BH2148 protein: nanobody mutation steps

The target is BH2148 protein from Halalkalibacterium halodurans, and the binder is a 115-residue nanobody; both chains are numbered sequentially from their first residue.

Target sequence (it may be one domain of the protein): MRVITCHPKEAPIVEELPFGVKDVLRHVGEEAMSLRFHYEGKPYTLICSKEGVRVNRQKEIKGLYGRFLLCDRAENDEWQSLNEQEAHQLCEVLATNGFSLDQIVYH

Starting nanobody sequence: QVQLVESGGGLVQAGGSLRLSCAASGFNTDVPEYAWYRQAPGKEREWVAAITIEQIEPKYADSVKGRFTISRDNAKNTVYLQMNSLKPEDTAVYYCYVQNVQFYWGQGTQVTVSA

Here is the predicted structure of the unmutated complex.
């Protein structure tokens, strides 16, 4: 599964997770959760540790800490691989511009 | 200090073989997974192969399946890439990669496959 891996203190990278769920859990831990990430009107899935996210009563993301992954929009609750060209384009944008918590939605 | 050191690159004719090695040191625990990536001039870095500490069912990019074999020696903290039936399209800098606390990359080793 092709993802963008976001790591503390390092630029994001396009990474292949060939072992699927096993690789996801190795990156974010056993208590993984999914959020929505919006960029230019397109939804993506953000996978993080439950311990790495802080949410207020209004379901607004107030903090995101530690490692997280971006993959394509989920289908039937399954994580989807990013298209190769799209992954590299989005990764470059994130490396250059960063991202805002406003782009992330609790669902 | 964490280090990944690749070796075994070089110039080879198409149809030839090379074996790459990557020695890992400075990790506090056994390395759970190694990967090889490669980057050709003017292209994005691409995944080639990966192997877990259990060494069950290594994974390969479609472009190298049946030609490349990844293996590891857990006692030596070393990962290998056996590259057979090399093609000019395999020309790239090859990188050893470990994801742990951070992203760890080796310095890269050049593989050049002449027609």
């Amino acid at each position: 599964m092709r993802v963008i891996t976001c790591h503390p203190k390092e630029a994001p990278i396009v990474e292949e997770l060939p072992f699927g769920v096993k690789d996801v859990l190795r990156h974010v831990g056993e208590e993984a959760m999914s959020l929505r990430f919006h960029y230019e009107g397109k939804p993506y899935t953000l996978i993080c540790s439950k311990e790495g996210v802080r949410v207020n009563r209004q379901k607004e993301i107030k903090g995101l800490y530690g490692r997280f992954l971006l993959c394509d929009r989920a289908e039937n609750d399954e994580w989807q691989s990013l298209n190769e060209q799209e992954a590299h384009q989005l990764c470059e944008v994130l490396a250059t511009n960063g991202f805002s918590l406003d782009q992330i939605v609790y669902h | 200090q964490v280090q990944l050191v690749e070796s075994g690159g070089g110039l080879v004719q198409a149809g030839g073989s090379l074996r790459l090695s990557c020695a890992a040191s400075g990790f506090n625990t056994d390395v759970p997974e190694y990967a090889w990536y490669r980057q050709a001039p003017g292209k994005e870095r691409e995944w080639v192969a990966a192997i877990t500490i259990e060494q069950i069912e290594p994974k390969y990019a479609d472009s190298v399946k049946g030609r490349f074999t990844i293996s590891r020696d857990n006692a030596k903290n070393t990962v290998y890439l056996q590259m057979n039936s090399l093609k000019p399209e395999d020309t790239a800098v090859y990188y050893c990669y470990v994801q742990n606390v951070q992203f760890y990359w080796g310095q890269g080793t050049q593989v050049t496959v002449s027609a």

All structures and binding outcomes on this page came from a structure prediction model; none were measured.

1. With the starting design as the reference, the first step made three mutations in CDR2: isoleucine 56 to glycine, glutamate 57 to proline and lysine 59 to threonine. Together they were computed to be strongly unfavorable, so the reference stayed as it was. In the reference, Lys59 lay against the target's Pro18 and Phe19, while Ile56 and Glu57 made only slight contact with Phe19. The model gave no reliable placement for the variant, so its new contacts are unknown. Threonine is much shorter than lysine and may cover Pro18 and Phe19 less well, though the three mutations were not tested apart.

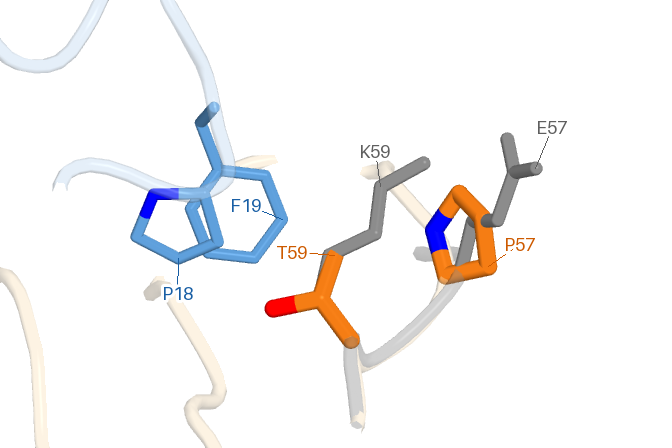
Lysine 59 to threonine and glutamate 57 to proline, modelled on the reference pose, with the old side chains in gray, the new ones in orange and the target's Pro18 and Phe19 in blue. Throughout, dashed lines are the polar contacts of just the one model drawn; the discussion ignores those that don't recur across predictions.

2. The next step changed alanine 50 to phenylalanine in CDR2, and tyrosine 97 to leucine and phenylalanine 103 to tryptophan in CDR3. Predicted binding was far weaker, and the reference did not change. Before the mutations, Tyr97 packed against the target's Ile13 and Glu15 and hydrogen-bonded to Glu15. Phe103 sat among Thr5, His7, Glu10 and Ile13, with a backbone hydrogen bond to Glu10, and Ala50 lightly touched Pro18 and Phe19. No dependable pose emerged for the variant. One likely contributor is Leu97, whose side chain cannot hydrogen-bond to Glu15, but the larger residues at 50 and 103 may have mattered too.

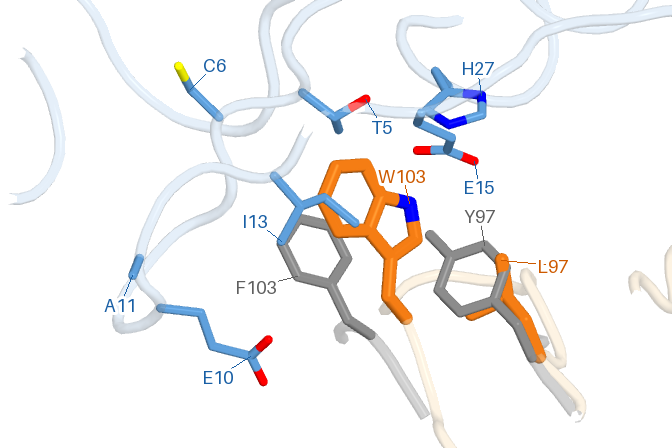
Phenylalanine 103 to tryptophan and tyrosine 97 to leucine, modelled on the reference pose, near the target's Thr5, Cys6, Glu10, Ala11, Ile13, Glu15 and His27.

3. This step paired glutamate 33 to tyrosine in CDR1 with threonine 52 to serine in CDR2. The variant came out behind in the prediction, by a clear margin but not an extreme one, and was dropped. In the reference, Glu33 packed on the target's Phe19 and Arg26 and formed a salt bridge with Arg26, despite having the like-charged Asp23 close by. Tyr33 kept the packing but, being uncharged, could not keep the salt bridge, which probably hurt. Ser52 still packed on Phe19, as Thr52 had. Elsewhere, Pro32 lost its packing on Arg26, and the backbone hydrogen bonds from Gln99 to Arg26 and from Val101 to His7 disappeared. In exchange, Gln99 packed on Arg26 and Phe103 on Arg67.

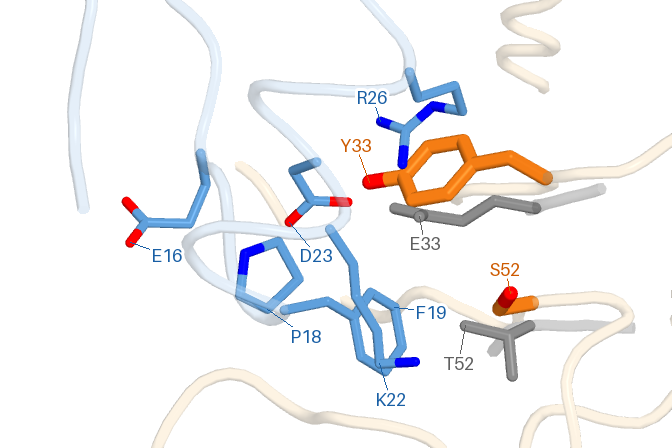
Glutamate 33 to tyrosine and threonine 52 to serine, near the target's Glu16, Pro18, Phe19, Lys22, Asp23 and Arg26.

4. Two small changes in CDR2 came next: alanine 50 to valine and threonine 52 to alanine. Computed binding went down sharply, and the reference was kept. Ala50 had made slight contact with the target's Pro18 and Phe19, and Thr52 had packed on Phe19. The model could not settle the variant into a credible pose, so what replaced those contacts is not known. The old contacts were modest, and they do not explain so large a drop.

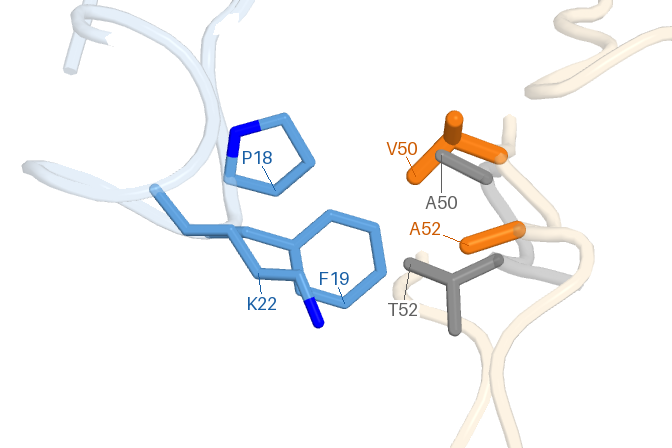
Alanine 50 to valine and threonine 52 to alanine, near the target's Pro18, Phe19 and Lys22.

5. Here glutamate 33 became threonine in CDR1, glutamate 57 became glutamine in CDR2, and phenylalanine 103 became tyrosine in CDR3. The combination was computed to be highly unfavorable and was not carried forward. It altered the residue holding the salt bridge to the target's Arg26, a residue with slight contact to Phe19, and the aromatic side chain packed among Thr5, His7, Glu10 and Ile13. No trustworthy arrangement was predicted for the new side chains. Threonine has no charge to pair with Arg26, which may account for part of the loss; the step does not show what tyrosine at 103 does by itself.

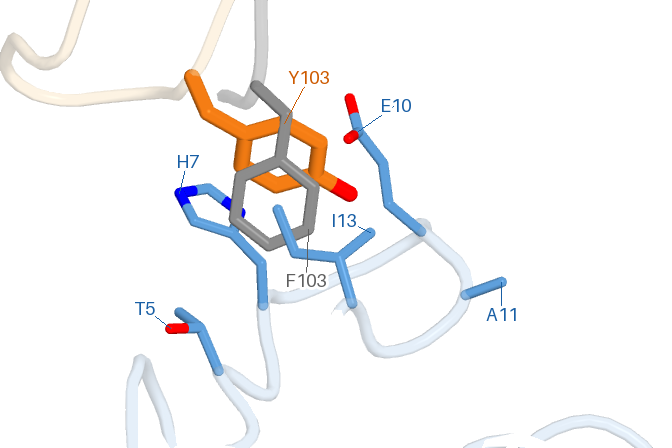
Phenylalanine 103 to tyrosine, modelled on the reference pose, near the target's Thr5, His7, Glu10, Ala11 and Ile13.

6. Threonine 52 to tyrosine in CDR2 and tyrosine 97 to asparagine in CDR3 were tried together. The modelled interaction got much weaker, leaving the reference in place. Thr52 had been packed on the target's Phe19, and Tyr97 had combined packing on Ile13 and Glu15 with a hydrogen bond to Glu15. The variant's pose was too uncertain to read contacts from. Asparagine is polar but lacks tyrosine's aromatic ring, so it probably offered less surface to Ile13; the bulkier residue at 52 could also have contributed.

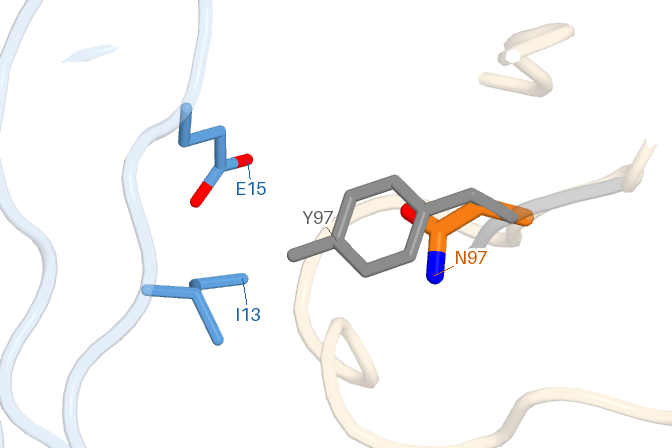
Tyrosine 97 to asparagine, modelled on the reference pose, near the target's Ile13 and Glu15.

7. One mutation was made in each CDR: glutamate 33 to tryptophan, threonine 52 to serine and glutamine 102 to glycine. The variant came out far behind in the prediction, and the reference held. Besides the contacts of Glu33 with Phe19 and Arg26 and of Thr52 with Phe19, this step put at risk Gln102, which packed on the target's Glu10 and hydrogen-bonded to it. The model found no convincing pose. Glycine has no side chain to stand in for glutamine at Glu10, a plausible part of the loss, although the tryptophan also removed the charge at position 33.

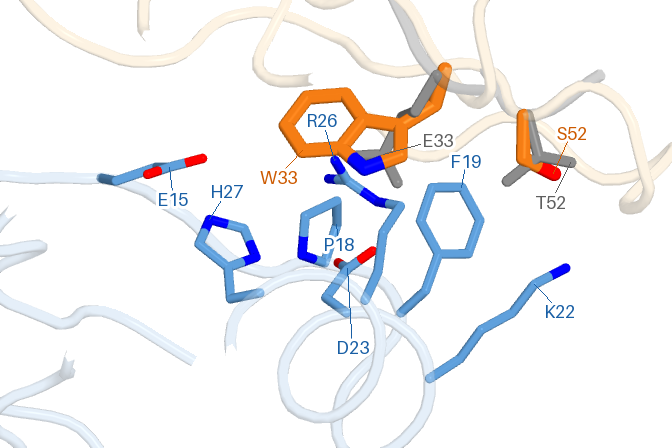
Glutamate 33 to tryptophan and threonine 52 to serine, modelled on the reference pose, near the target's Glu15, Pro18, Phe19, Lys22, Asp23, Arg26 and His27.

8. Glutamate 33 to aspartate in CDR1 was combined with valine 101 to proline in CDR3. Predicted binding was again much weaker, and neither mutation was retained. Glu33 had held the salt bridge to the target's Arg26, while Val101 had contributed a hydrogen bond from its backbone to His7. The variant's placement was not reliable enough to show whether either contact survived. Aspartate keeps the negative charge but is shorter, so it may have reached Arg26 less well. The proline may equally have been at fault.

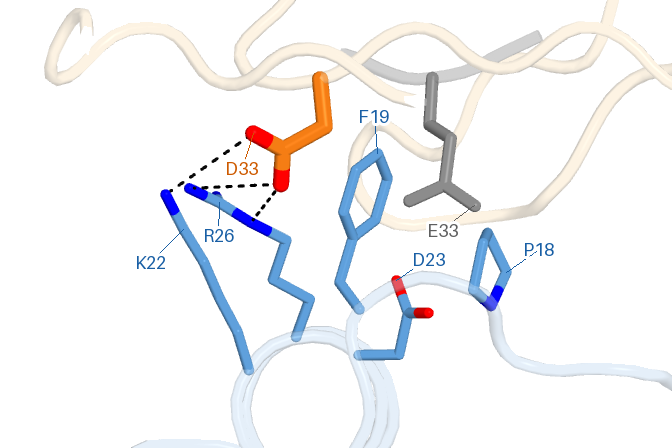
Glutamate 33 to aspartate, near the target's Pro18, Phe19, Lys22, Asp23 and Arg26.

9. Two CDR3 mutations followed: glutamine 99 to methionine and phenylalanine 103 to tyrosine. This pair came out plainly ahead in the prediction, and the design carrying both became the new reference. Met99 kept the backbone hydrogen bond to the target's Arg26 and the packing on His27. It gave up glutamine's other hydrogen bond to Arg26 and gained packing on Arg67. Tyr103 still packed on Thr5, Glu10 and Ile13, and its side chain hydrogen-bonded to the backbone of Thr5; the former packing on His7 and backbone hydrogen bond to Glu10 were gone. Asn100 also lost its backbone hydrogen bond to Arg67. The hydroxyl that tyrosine adds to the aromatic ring probably helped at this mixed polar and nonpolar site, but the share due to each mutation is unknown.

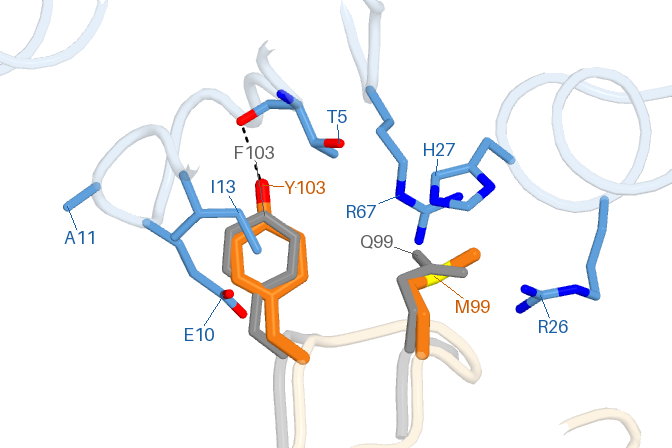
Phenylalanine 103 to tyrosine and glutamine 99 to methionine, near the target's Thr5, Glu10, Ala11, Ile13, Arg26, His27 and Arg67.

10. Starting from that new reference, this step changed threonine 52 to serine and glutamate 54 to aspartate in CDR2, and tyrosine 103 to arginine in CDR3. Computed binding went up by a large margin, and all three mutations were carried forward. Ser52 still packed on the target's Phe19, and Asp54 preserved the salt bridge that Glu54 had made with Lys22. More changed at position 103: the arginine side chain formed a salt bridge with Glu10, hydrogen bonds to Thr5 and to the backbone of Thr5 and Ala11, and packing against His7 and Ile13. Its positive charge suits the negative Glu10, which likely favored the design, though the three mutations were not separated.

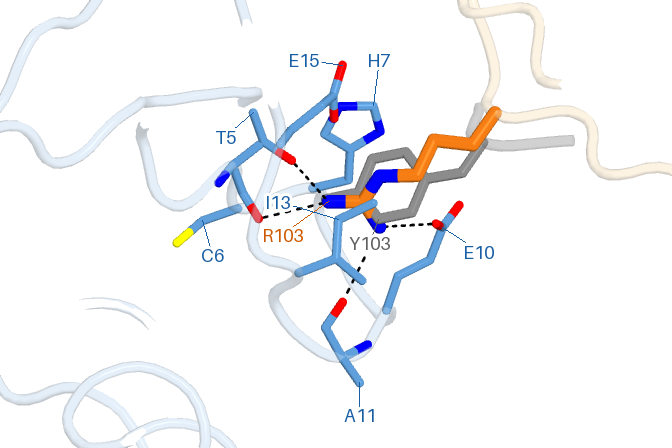
Tyrosine 103 to arginine, near the target's Thr5, Cys6, His7, Glu10, Ala11, Ile13 and Glu15.

11. Against the updated reference, glutamate 33 became serine in CDR1, isoleucine 51 became tyrosine in CDR2, and arginine 103 became glutamate in CDR3. The set was computed to be very unfavorable, and the reference stood. Glu33 had been paired with the target's Arg26, Ile51 had only grazed Phe19, and Arg103 had linked Glu10, Thr5 and Ala11. No firm pose was obtained for the replacements. Glutamate at 103 would bring a negative charge toward the negative Glu10, a probable source of trouble alongside the lost charge at position 33.

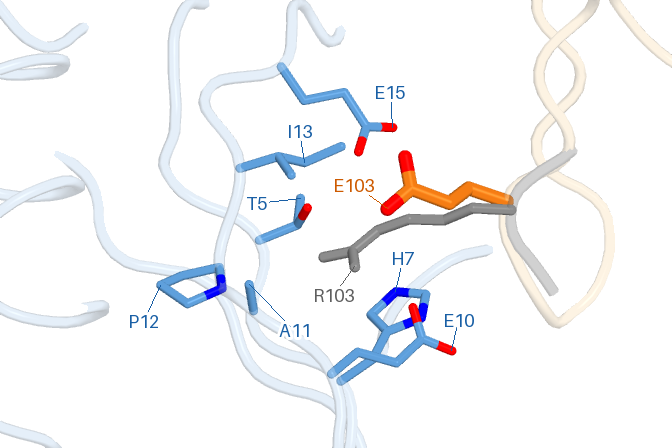
Arginine 103 to glutamate, modelled on the reference pose, near the target's Thr5, His7, Glu10, Ala11, Pro12, Ile13 and Glu15.

12. The mutations in this step were glutamate 33 to arginine, serine 52 to alanine and tyrosine 97 to aspartate, one in each CDR. The modelled interaction got far weaker, so none was kept. In the reference, Glu33 formed its salt bridge with the target's Arg26, Ser52 packed on Phe19, and Tyr97 both packed on Glu15 and hydrogen-bonded to it. The model did not commit to a pose for the variant. Like charges may have been brought together, with Arg33 facing Arg26 and Asp97 facing Glu15, but the individual effects cannot be told apart.

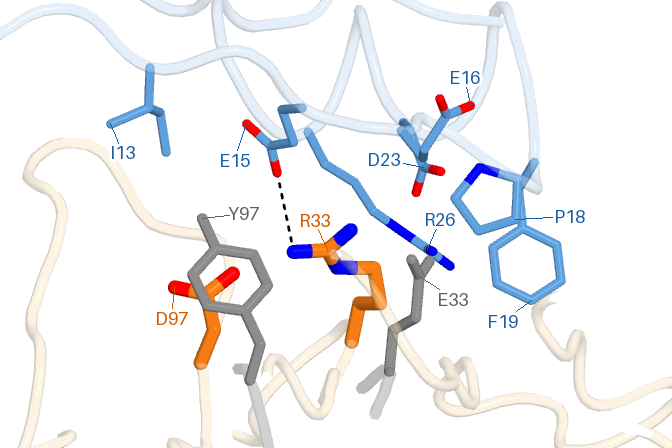
Glutamate 33 to arginine and tyrosine 97 to aspartate, near the target's Ile13, Glu15, Glu16, Pro18, Phe19, Asp23 and Arg26.

13. Threonine 29 to phenylalanine in CDR1, aspartate 54 to serine in CDR2 and arginine 103 to glutamate in CDR3 were introduced together. The result fell far behind in the prediction, and the reference was unchanged. Thr29 had no steady contact with the target, whereas Asp54 held a salt bridge with Lys22 and Arg103 held one with Glu10. The variant's own contacts could not be read with any confidence. Serine carries no charge to pair with Lys22, which may have added to the cost of reversing the charge at 103.

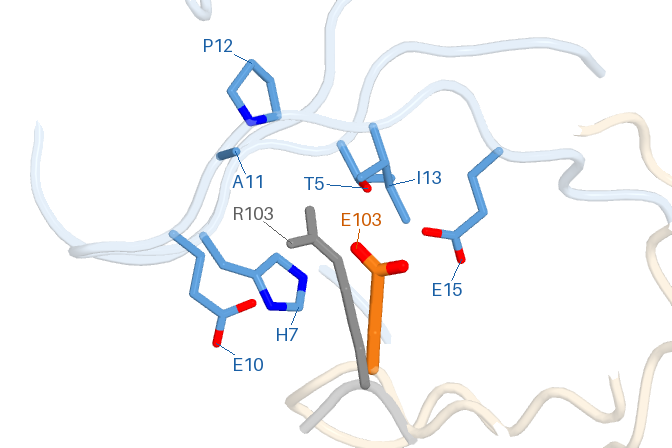
Arginine 103 to glutamate, modelled on the reference pose, near the target's Thr5, His7, Glu10, Ala11, Pro12, Ile13 and Glu15.

14. This step joined glutamate 33 to tryptophan in CDR1 with methionine 99 to aspartate and asparagine 100 to serine in CDR3. Predicted binding was much weaker, even though contacts could be read this time. Trp33 packed on the target's Phe19 and Arg26 and hydrogen-bonded to Asp23, but the salt bridge to Arg26 was gone. Met99 had packed on His7, His27 and Arg67; Asp99 replaced that with a hydrogen bond to His7 and a salt bridge to Arg67, and kept the backbone hydrogen bond to Arg26. Ser100 gained a backbone hydrogen bond to Arg67. Asp99 also lay near the like-charged Glu15, a possible penalty, yet these contacts do not fully explain so large a loss. The reference remained in place.

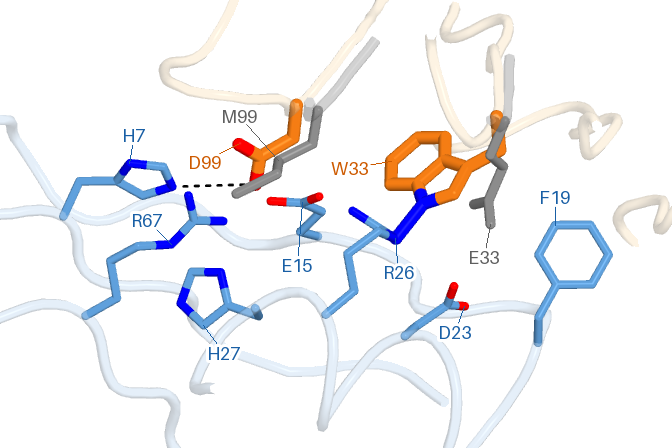
Methionine 99 to aspartate and glutamate 33 to tryptophan, near the target's His7, Glu15, Phe19, Asp23, Arg26, His27 and Arg67.

15. Glutamate 33 to phenylalanine in CDR1 and arginine 103 to glutamate in CDR3 formed the next pair. Computed binding went down steeply, and both mutations were discarded. They replaced the two reference residues that formed salt bridges with the target's Arg26 and Glu10. The prediction left the variant without a dependable pose. Neither new side chain has the charge needed to restore its predecessor's pairing, a likely reason for the loss, but the pair does not show which change cost more.

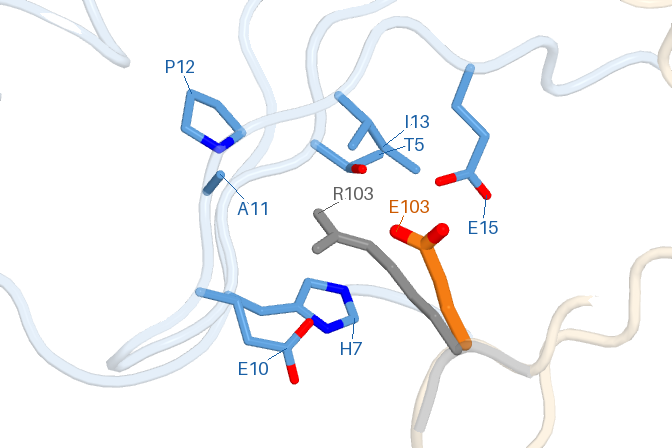
Arginine 103 to glutamate, modelled on the reference pose, near the target's Thr5, His7, Glu10, Ala11, Pro12, Ile13 and Glu15.

16. Lysine 59 to serine in CDR2 was tried with methionine 99 to threonine and arginine 103 to histidine in CDR3. The trio was computed to be severely unfavorable, and the reference was retained. Lys59 had packed on the target's Pro18 and Phe19, Met99 on His7, His27 and Arg67, and Arg103 had its salt bridge and hydrogen bonds around Glu10, Thr5 and Ala11. Replacement contacts remain unknown because the pose was unreliable. All three new side chains are smaller than the old ones, so reduced reach may be part of the explanation.

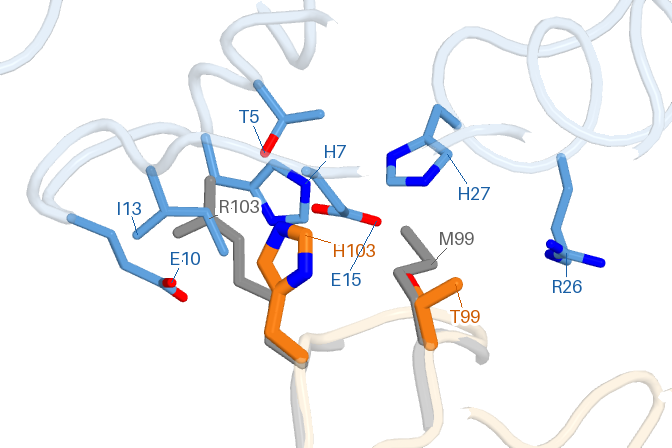
Arginine 103 to histidine and methionine 99 to threonine, modelled on the reference pose, near the target's Thr5, His7, Glu10, Ile13, Glu15, Arg26 and His27.

17. In CDR2, aspartate 54 became proline and glutamate 57 became aspartate; in CDR3, tyrosine 97 became aspartate. The variant came out a long way behind in the prediction and was set aside. Asp54 had been paired with the target's Lys22, Glu57 had made only slight contact with Phe19, and Tyr97 had packed on Glu15 and hydrogen-bonded to it. No pose was certain enough to describe what followed. Proline cannot form a salt bridge with Lys22, a plausible contributor, while the acidic residue at 97 may have been unwelcome beside Glu15.

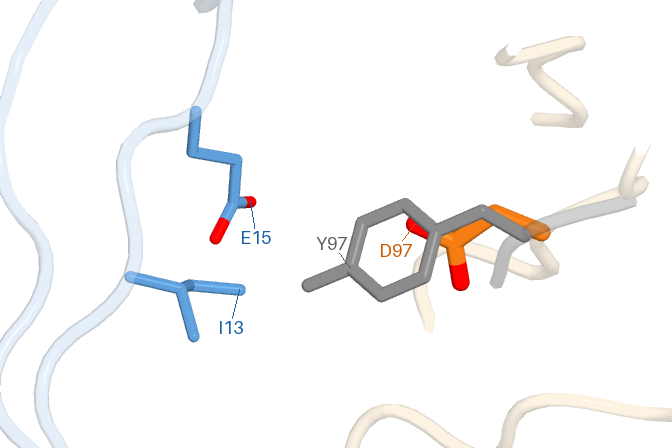
Tyrosine 97 to aspartate, modelled on the reference pose, near the target's Ile13 and Glu15.

18. This step combined glutamate 33 to tryptophan and tyrosine 34 to methionine in CDR1 with valine 101 to leucine in CDR3. The modelled interaction got much weaker, and the reference was not replaced. Trp33 packed on the target's Phe19 and Arg26 and hydrogen-bonded to Asp23, without the former salt bridge to Arg26. Residue 34 had no steady target contact before or after, and Leu101 kept the backbone hydrogen bond to Arg67. Ala50 gained packing on Pro18, but Asp54 lost its salt bridge with Lys22. The loss of two opposite-charge pairs fits the poorer result, though it may not be the whole cause.

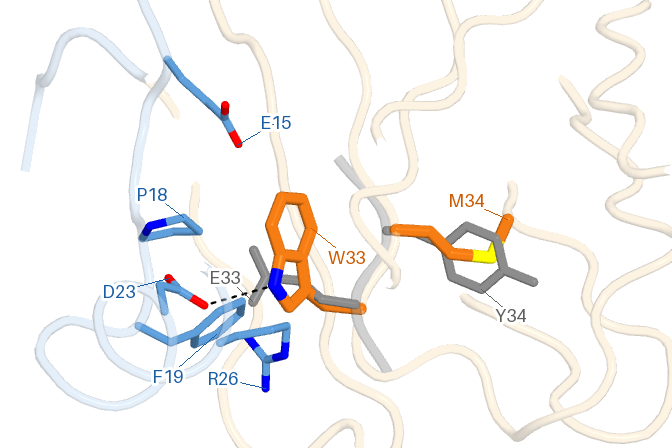
Glutamate 33 to tryptophan and tyrosine 34 to methionine, near the target's Glu15, Pro18, Phe19, Asp23 and Arg26.

The best design overall was the one from step 10. It differs from the starting nanobody by threonine 52 to serine, glutamate 54 to aspartate, glutamine 99 to methionine and phenylalanine 103 to arginine, and its predicted binding is far stronger than the start's.

Sequence of the best design: QVQLVESGGGLVQAGGSLRLSCAASGFNTDVPEYAWYRQAPGKEREWVAAISIDQIEPKYADSVKGRFTISRDNAKNTVYLQMNSLKPEDTAVYYCYVMNVQRYWGQGTQVTVSA

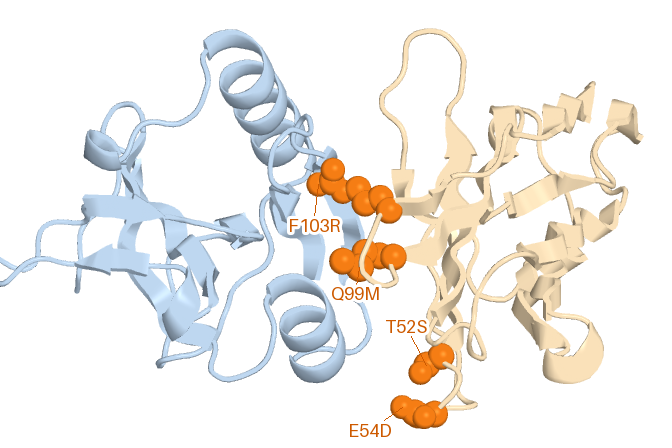
The whole complex of the best design, with the target in pale blue, the binder in pale orange and the side chains that differ from the start as orange spheres.

What this target wants from a binder

The predictions favor a binder that matches the target's charges while covering the nonpolar patch at Pro18 and Phe19. At position 103, arginine is the preferred choice, beside the target's Glu10, Thr5 and Ala11; glutamate and histidine there appeared only in losing combinations. Position 33 favors glutamate, opposite Arg26. Every replacement tried, including the shorter aspartate and several aromatics, belonged to a weaker variant, though always with other mutations. Position 54 seems to need an acidic side chain for Lys22, and both glutamate and aspartate made that salt bridge.

Around Pro18 and Phe19, the predictions favor keeping lysine at 59, a small residue at 50, and serine or threonine at 52. Tyrosine suits position 97, where it can both pack on Glu15 and hydrogen-bond to it; leucine, asparagine and aspartate all featured in losing sets. Methionine at 99 fits well against His7, His27 and Arg67. In the framework, Tyr37 and Trp47 contact Glu16, and Trp47 also covers Pro18; neither was varied, so keeping them is the cautious choice.

The main things to avoid are acidic residues facing Glu10 or Glu15 and the loss of charge opposite Arg26 or Lys22. Because mutations were always made in groups, these are leanings rather than proven rules for single positions.